User: The target is phenylacetate-CoA oxygenase subunit PaaJ from Chloroflexota, possibly one domain of it: MVSDGREAKGRLTRETILAVLETVKDPEIPTVSIVDLGLIYDVRVKDEEVEVDFAPTFVGCPALHAMEREIVERIQSLGAHSVRVRRVYRPPWTADRMNERARQALRELGIAPPRPAPAEITLTVFEKLPCPFCGSTDTRMENLFGPTSCRALFYCNTCQQPFEAFKPL

The starting design is a 69-residue minibinder: GNYIEIEVEGNRIYVYAYVDGELVELMLLYIRDKRRTRREAIRQVRRLAREYGIENEREAIRRVRRILN

Here is the predicted structure of the unmutated complex.
Amino acid sequence: MVSDGREAKGRLTRETILAVLETVKDPEIPTVSIVDLGLIYDVRVKDEEVEVDFAPTFVGCPALHAMEREIVERIQSLGAHSVRVRRVYRPPWTADRMNERARQALRELGIAPPRPAPAEITLTVFEKLPCPFCGSTDTRMENLFGPTSCRALFYCNTCQQPFEAFKPL
Amino acid sequence: GNYIEIEVEGNRIYVYAYVDGELVELMLLYIRDKRRTRREAIRQVRRLAREYGIENEREAIRRVRRILN
């Protein structure tokens, strides 16, 4: 029963593609995969052609292009002859698509995870953002323009730590 | 505008489709057989042009033909 070392070359299934996509990390959050973030809406395979529906959470972020390039290259390396990634915006991405592994990784980096709220109600939720270090809601936005265009800088009045959060789009 | 950009790296052709300056689709085609890949790339450029109203379809097709001559 020896199959170790054999490549699963040409075995393009939804499952194997999702497994390789778990190795594609967000360049700004390198411990979190695009699957953990809930950015993969669909994977379709026909012969050696693969299509991926990718739902970006923060449109216009430069890291987005890098993630899309990595998606197509990683799947092509699995044996695909053609790989297509489409940006999809429907249904809108919501925070409940992010798994707990991603949420914890964000907190460890000092980035408040997005709250699981209805997509159409974002500003009020954003203003009471819990501090990722201590959980206090006594927080304020310090700077709309944080380290990247996708994130804003906040400050926790309770533990006196700066932290980051994703901007609502 | 709505346009296609084509980039080649080794045996990989990247086809980028933009709508009003925003990337909406990225496609990678692996070059195994130049004639077959050329036909497929032209087919995909035409599909993208129909789907997204691409303004530079003819130039994109000419570039595919030059690359996969």

Where do they meet?

Expert: Binder strand 3 runs alongside the target's H81 to R87 stretch, pairing through backbone hydrogen bonds. Side chains from binder strands 1 to 3 also meet the target helix carrying R69, V72, E73 and Q76. All structures and binding effects here are a model's predictions, not measurements.

User: Call the best design at each point the parent sequence. How does E22V/Y30L/R32Y alter the way the binder recognises the target?

Expert: Predicted recognition worsens greatly. In the parent sequence, binder E22 and Y30 on strand 3 respectively form a salt bridge with target R87 and rest against target Q76 and H81. Binder loop residue R32 pairs with target E48. The variant has no reliable placement, perhaps because both charge pairs go, but no change is isolated.

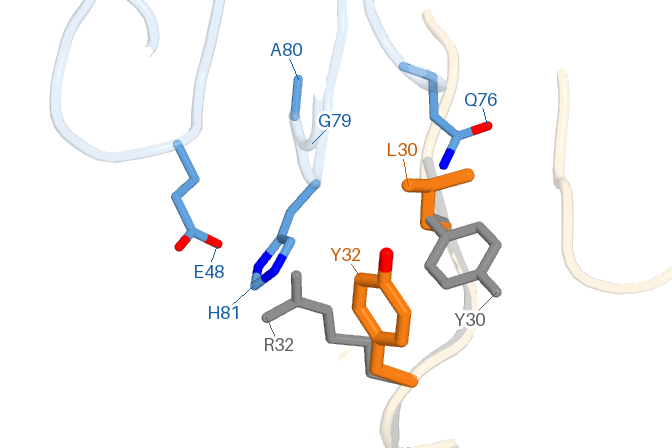
Y30L and R32Y overlaid on the parent pose, with old side chains gray, new ones orange and target residues, including E48, Q76 and H81, blue. Throughout, dashed lines are the polar contacts of just the one model drawn; the description keeps to bonds found in a majority of the models.

User: Is binder E51Q predicted to hold the target more firmly than the parent sequence does?

Expert: No, much less firmly in the model. Binder E51, on helix 1, has no stable target contact, yet removing its charge leaves no dependable pose. The contacts don't explain this.

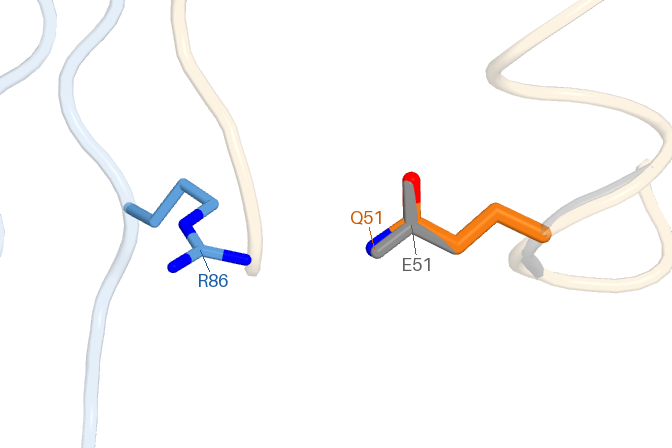
E51Q overlaid on the parent pose, with target R86.

User: Should I expect L26T to leave binding intact, or change it?

Expert: Expect it to get far worse. Binder L26, midway along strand 3, lies against target E68, R69 and V72 while its backbone pairs with target V85. The variant doesn't dock convincingly, probably because threonine is too short and polar to cover that helix surface.

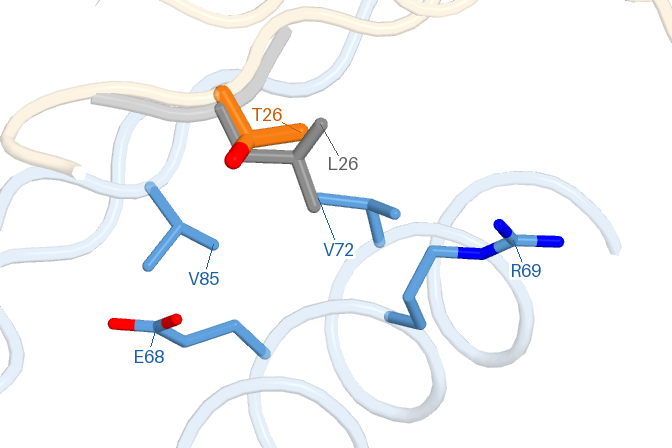
L26T overlaid on the parent pose, with target E68, R69, V72 and V85.

User: What does V24D do to recognition?

Expert: It worsens in the prediction. Binder V24 pairs its backbone with target R87, and with aspartate the pose becomes uncertain. Aspartate generally suits strands less than valine does, which may unsettle that pairing.

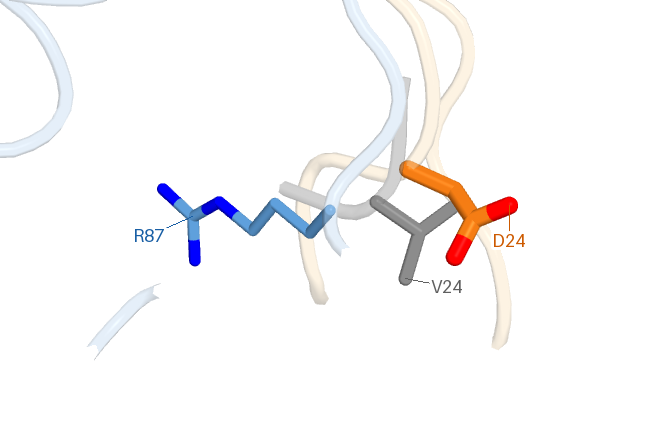
V24D with target R87.

User: Would L28F give a firmer predicted hold?

Expert: No, a much weaker one is predicted. Binder L28, on strand 3, nestles against target V72, E73 and Q76 and pairs its backbone with target V83. No trustworthy pose emerges with phenylalanine, suggesting that shape matters here as well as hydrophobicity.

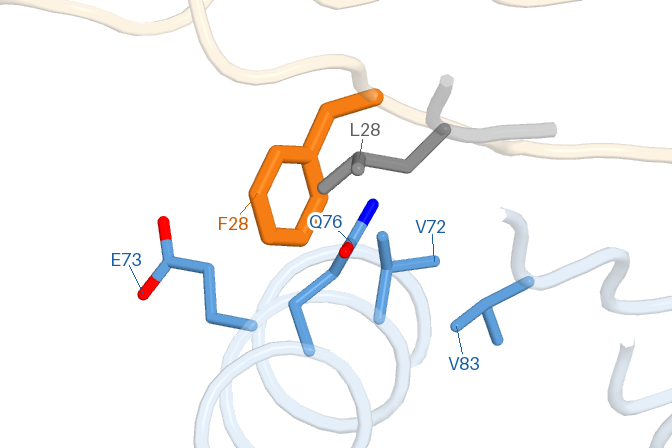
L28F with target V72, E73, Q76 and V83.

User: Should L23P/M27W/Y30D leave binding as it is?

Expert: Predicted binding improves greatly, and this variant becomes the parent sequence. All three changes lie on strand 3. Binder L23 touches target H65 and makes a backbone hydrogen bond to target R87, whereas proline leans against that arginine. Binder M27 covers only target R84, while the broader tryptophan also reaches target S82 and V83. Binder D30 gives up tyrosine's contact with target Q76 but keeps the packing and backbone bond with target H81.

Elsewhere, binder R36 gains a salt bridge to target E48 and contact with target H81, binder R12 settles against target E73, and binder R47 stops packing against target R84. Tryptophan's wider coverage may help, but no single change can take the credit.

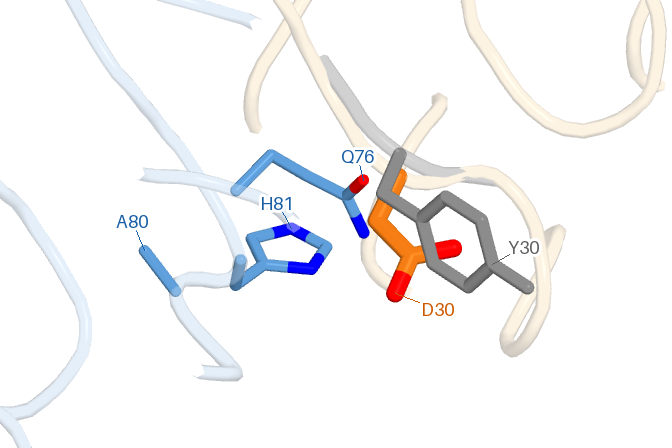
Y30D with target Q76, A80 and H81.

User: How does E25W affect recognition?

Expert: Modelled recognition falls sharply. Binder E25, on strand 3, lies against target R84 and R86, forming a salt bridge with the former. Tryptophan leaves no credible pose, plausibly because it adds bulk and removes a negative charge between two arginines.

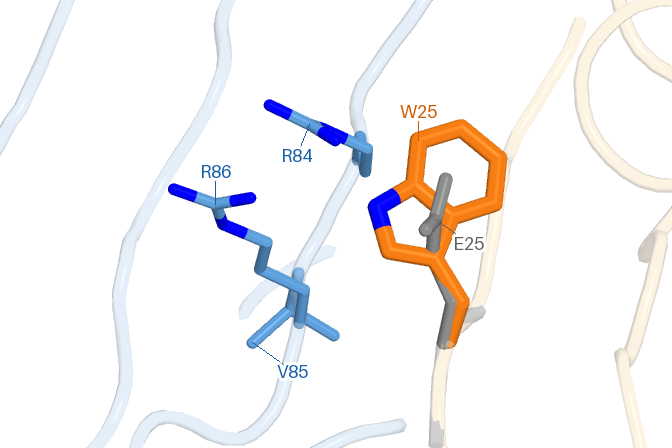
E25W overlaid on the parent pose, with target R84, V85 and R86.

User: I'm curious whether E9Q/D30Y/E40N is predicted to bind more firmly.

Expert: No, far less firmly, by prediction. Binder E9, on strand 1, pairs with target R69 but sits near the like-charged target E73. Binder D30 holds target H81, and binder E40, on helix 1, lies near target E49. Removing all three acids might ease repulsion, yet the variant cannot be placed reliably, and their effects can't be separated.

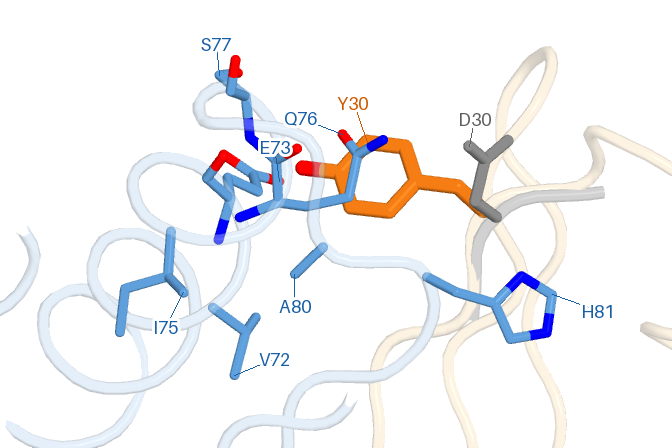
D30Y overlaid on the parent pose, with target residues including Q76, A80 and H81.

User: Should I expect R36G to alter binding?

Expert: Expect it to stay about intact, and the parent sequence stays. Glycine removes this helix 1 residue's salt bridge to target E48 and its contact with target H81. Binder E40 gains a hydrogen bond to target H81, and binder W27 trades packing for a hydrogen bond at target S82. The salt bridge appears dispensable.

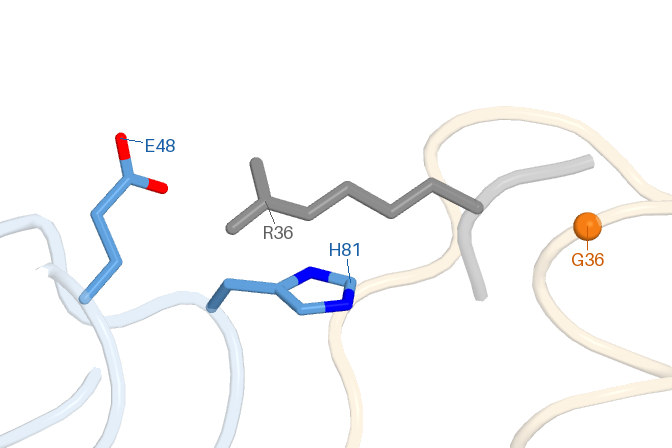
R36G with target E48 and H81.

User: How does recognition respond to L26Q/D30L/R36S?

Expert: It is predicted to worsen greatly. In the parent sequence, binder L26 sits against target E68, V72 and V85, binder D30 and R36 touch target H81, and the latter also pairs with target E48. The variant has no convincing pose. Given L26T and R36G, a polar residue at binder position 26 is a likely culprit, though D30L may contribute.

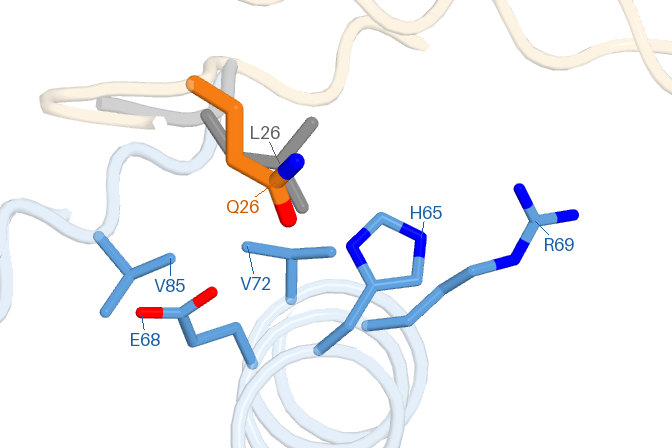
L26Q overlaid on the parent pose, with target residues including E68, V72 and V85.

User: Does L29F leave the target more firmly bound in the model?

Expert: Yes, firmer binding is predicted, and L29F joins the parent sequence. On strand 3, leucine only grazes target H81 and S82, while phenylalanine rests against that serine. Binder W27 now reaches target E49, binder T37 and E40 hydrogen-bond to target H81, and binder E40 loses its unfavourable closeness to target E49. The ring may help its neighbours settle.

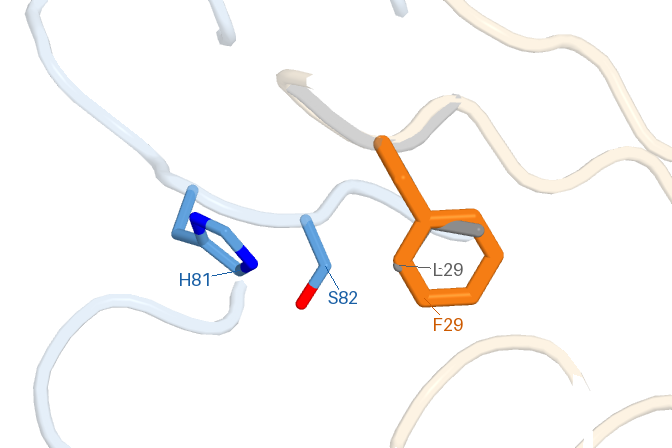
L29F with target H81 and S82.

User: Would R32V preserve binding or shift it?

Expert: Computed binding is about the same, so the change isn't kept. Binder loop residue R32 now only brushes target Q76, and valine makes no lasting contact. The bond from binder T37 to target H81 also goes, apparently at little cost.

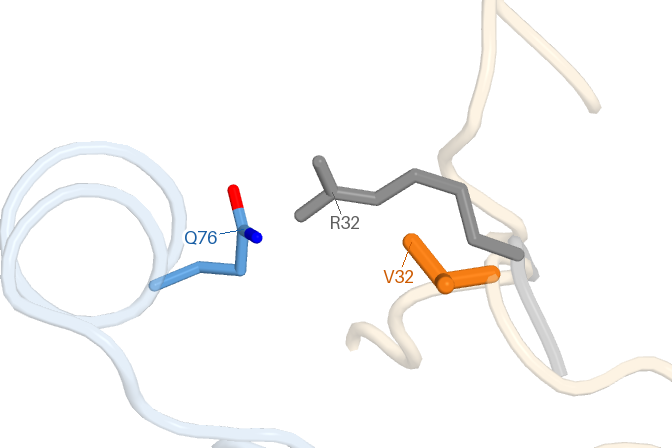
R32V with target Q76.

User: How does L28E alter recognition?

Expert: Predicted recognition is far poorer. Leucine's fit against target V72, E73 and Q76 gives way to an uncertain pose. A carboxylate probably suits neither the nonpolar target V72 nor the acidic target E73.

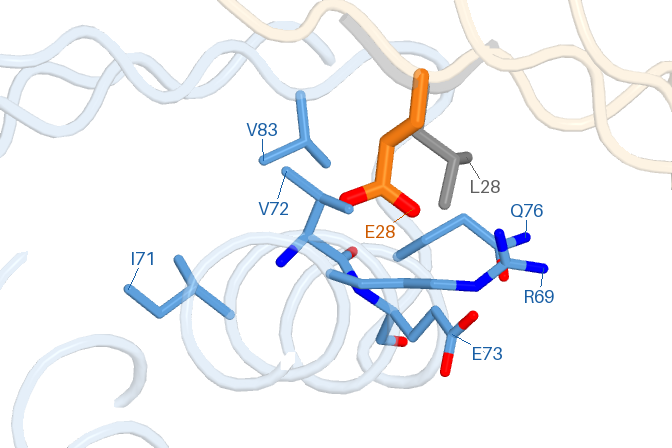
L28E overlaid on the parent pose, with target residues including V72, E73 and Q76.

User: Is Y18G/E22D/E40K expected to tighten the hold?

Expert: No, the modelled hold is about as firm, and the parent sequence stays. Binder position 18, on strand 2, has no persistent contact either way. Shortening binder E22 removes a glancing contact with target R87, and binder K40 lies against target H81 instead of hydrogen-bonding to it. Binder L26 also loses its packing with target V85.

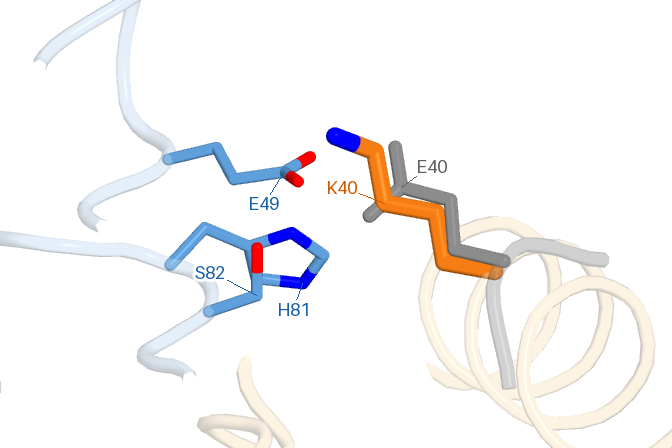
E40K with target E49, H81 and S82.

User: Should I expect W27S to leave binding intact?

Expert: Expect a large loss. Binder W27 spreads across target E49, S82, V83 and R84, and the serine variant finds no reliable position. Serine is presumably too small to cover that face of the target's sheet.

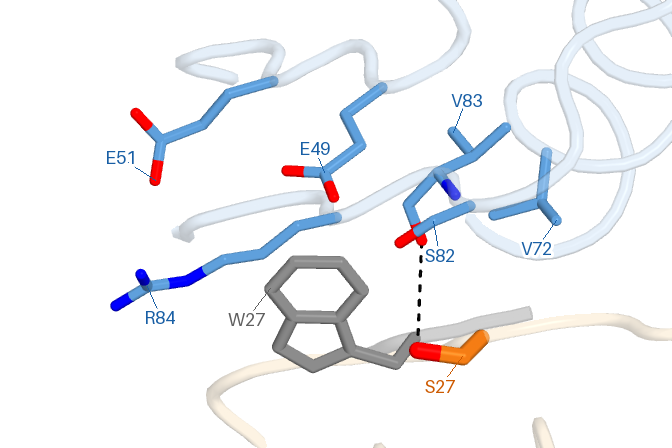
W27S with target residues including E49, S82, V83 and R84.

User: What happens to recognition with P23L/F29W/I54A?

Expert: It is essentially unchanged in the prediction, so none of these is carried forward. Binder P23 touches target H65 and R87, while leucine touches target H65 and E68 and restores the backbone bond to target R87. Binder W29 meets target S82 as phenylalanine does, and binder loop position 54 stays out of steady contact. Gains, including binder E22's salt bridge to target R87, may offset losses, including binder W27's contacts with target E49 and V83.

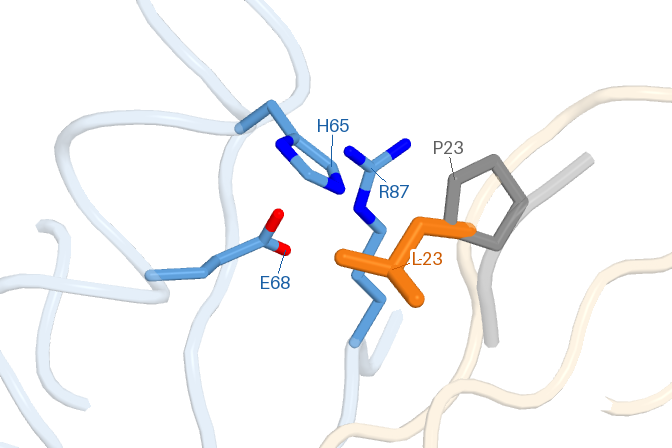
P23L with target H65, E68 and R87.

User: Does the model have D30S/E40F/R47I binding more firmly?

Expert: No, it predicts much weaker binding. Binder D30 and E40 both hydrogen-bond to target H81, the former through its backbone, while binder R47, on helix 1, sits near the like-charged target R84. The variant has no dependable pose. Disturbance around target H81 may outweigh any relief from repulsion, but the changes aren't separated.

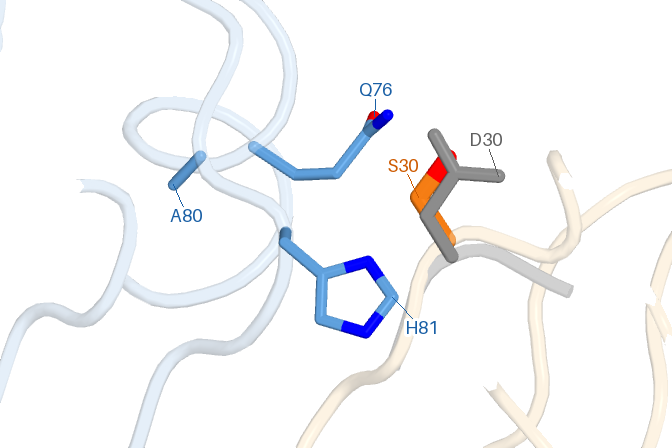
D30S with target Q76, A80 and H81.

User: Should L28Y leave binding alone, or change it?

Expert: Predicted binding gets far worse. Tyrosine keeps the backbone bond to target V83 and the contacts with target V72 and Q76, but trades target E73 for packing against target S82 and V83. Binder Y14 loses its hydrogen bond and packing with target E73, and binder R12 its bond to target S77. The ring seems to push strand 2 off the target helix.

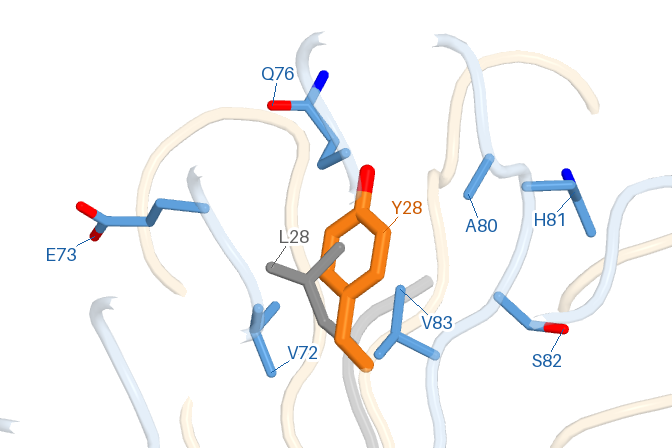
L28Y with target residues including V72, E73, Q76, S82 and V83.

User: How does E9K/L28V/F29V alter recognition?

Expert: Modelled recognition worsens. At binder position 9, a salt bridge with target R69 becomes a meeting of like charges. Binder V28 keeps its backbone bond and touches target V72, but falls short of target E73 and Q76. Binder V29 touches target H81 as well as S82. Binder R12 and Y14 lose hydrogen bonds to the target helix, although binder R32 regains target E48. Repulsion and thinner packing could both contribute.

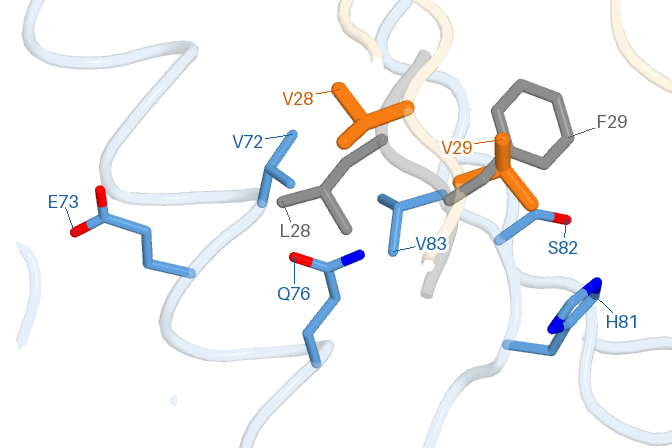
L28V and F29V with target V72, E73, Q76, H81, S82 and V83.

User: Which design is best overall?

Expert: The one carrying L23P/M27W/L29F/Y30D, which has a confidently modelled interface and is predicted to bind far better than the start: GNYIEIEVEGNRIYVYAYVDGEPVELWLFDIRDKRRTRREAIRQVRRLAREYGIENEREAIRRVRRILN

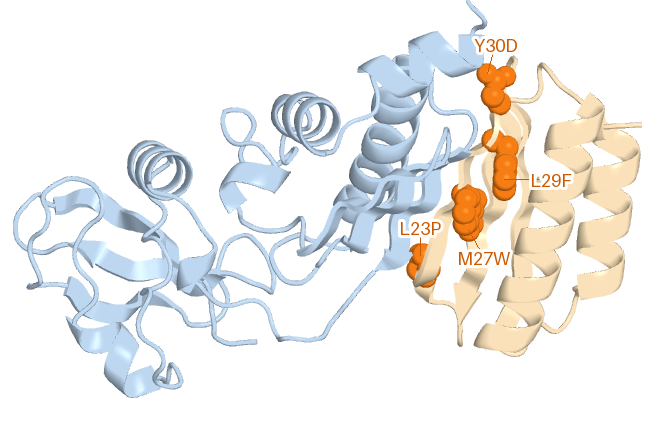
The final complex, with the target pale blue, the binder pale orange and side chains that differ from the start as orange spheres.

User: What does this target want from a binder?

Expert: The predictions favour a strand whose positions 24, 26, 28 and 30 pair with the backbone of target R87, V85, V83 and H81. Facing the target helix, they favour leucine at binder positions 26 and 28. On the other face, they favour glutamate at 25 beside the target's arginines, tryptophan at 27 and an aromatic ring at 29. The best design also has binder D30 and acidic residues near target R69, though neither feature is tested alone. Binder positions 23, 32 and 36 look more tolerant.

In the binder, the predictions argue against polar residues at 26, aromatic or acidic ones at 28, aspartate at 24, tryptophan at 25 and serine at 27. They also favour keeping binder E51, although it makes no steady contact with the target.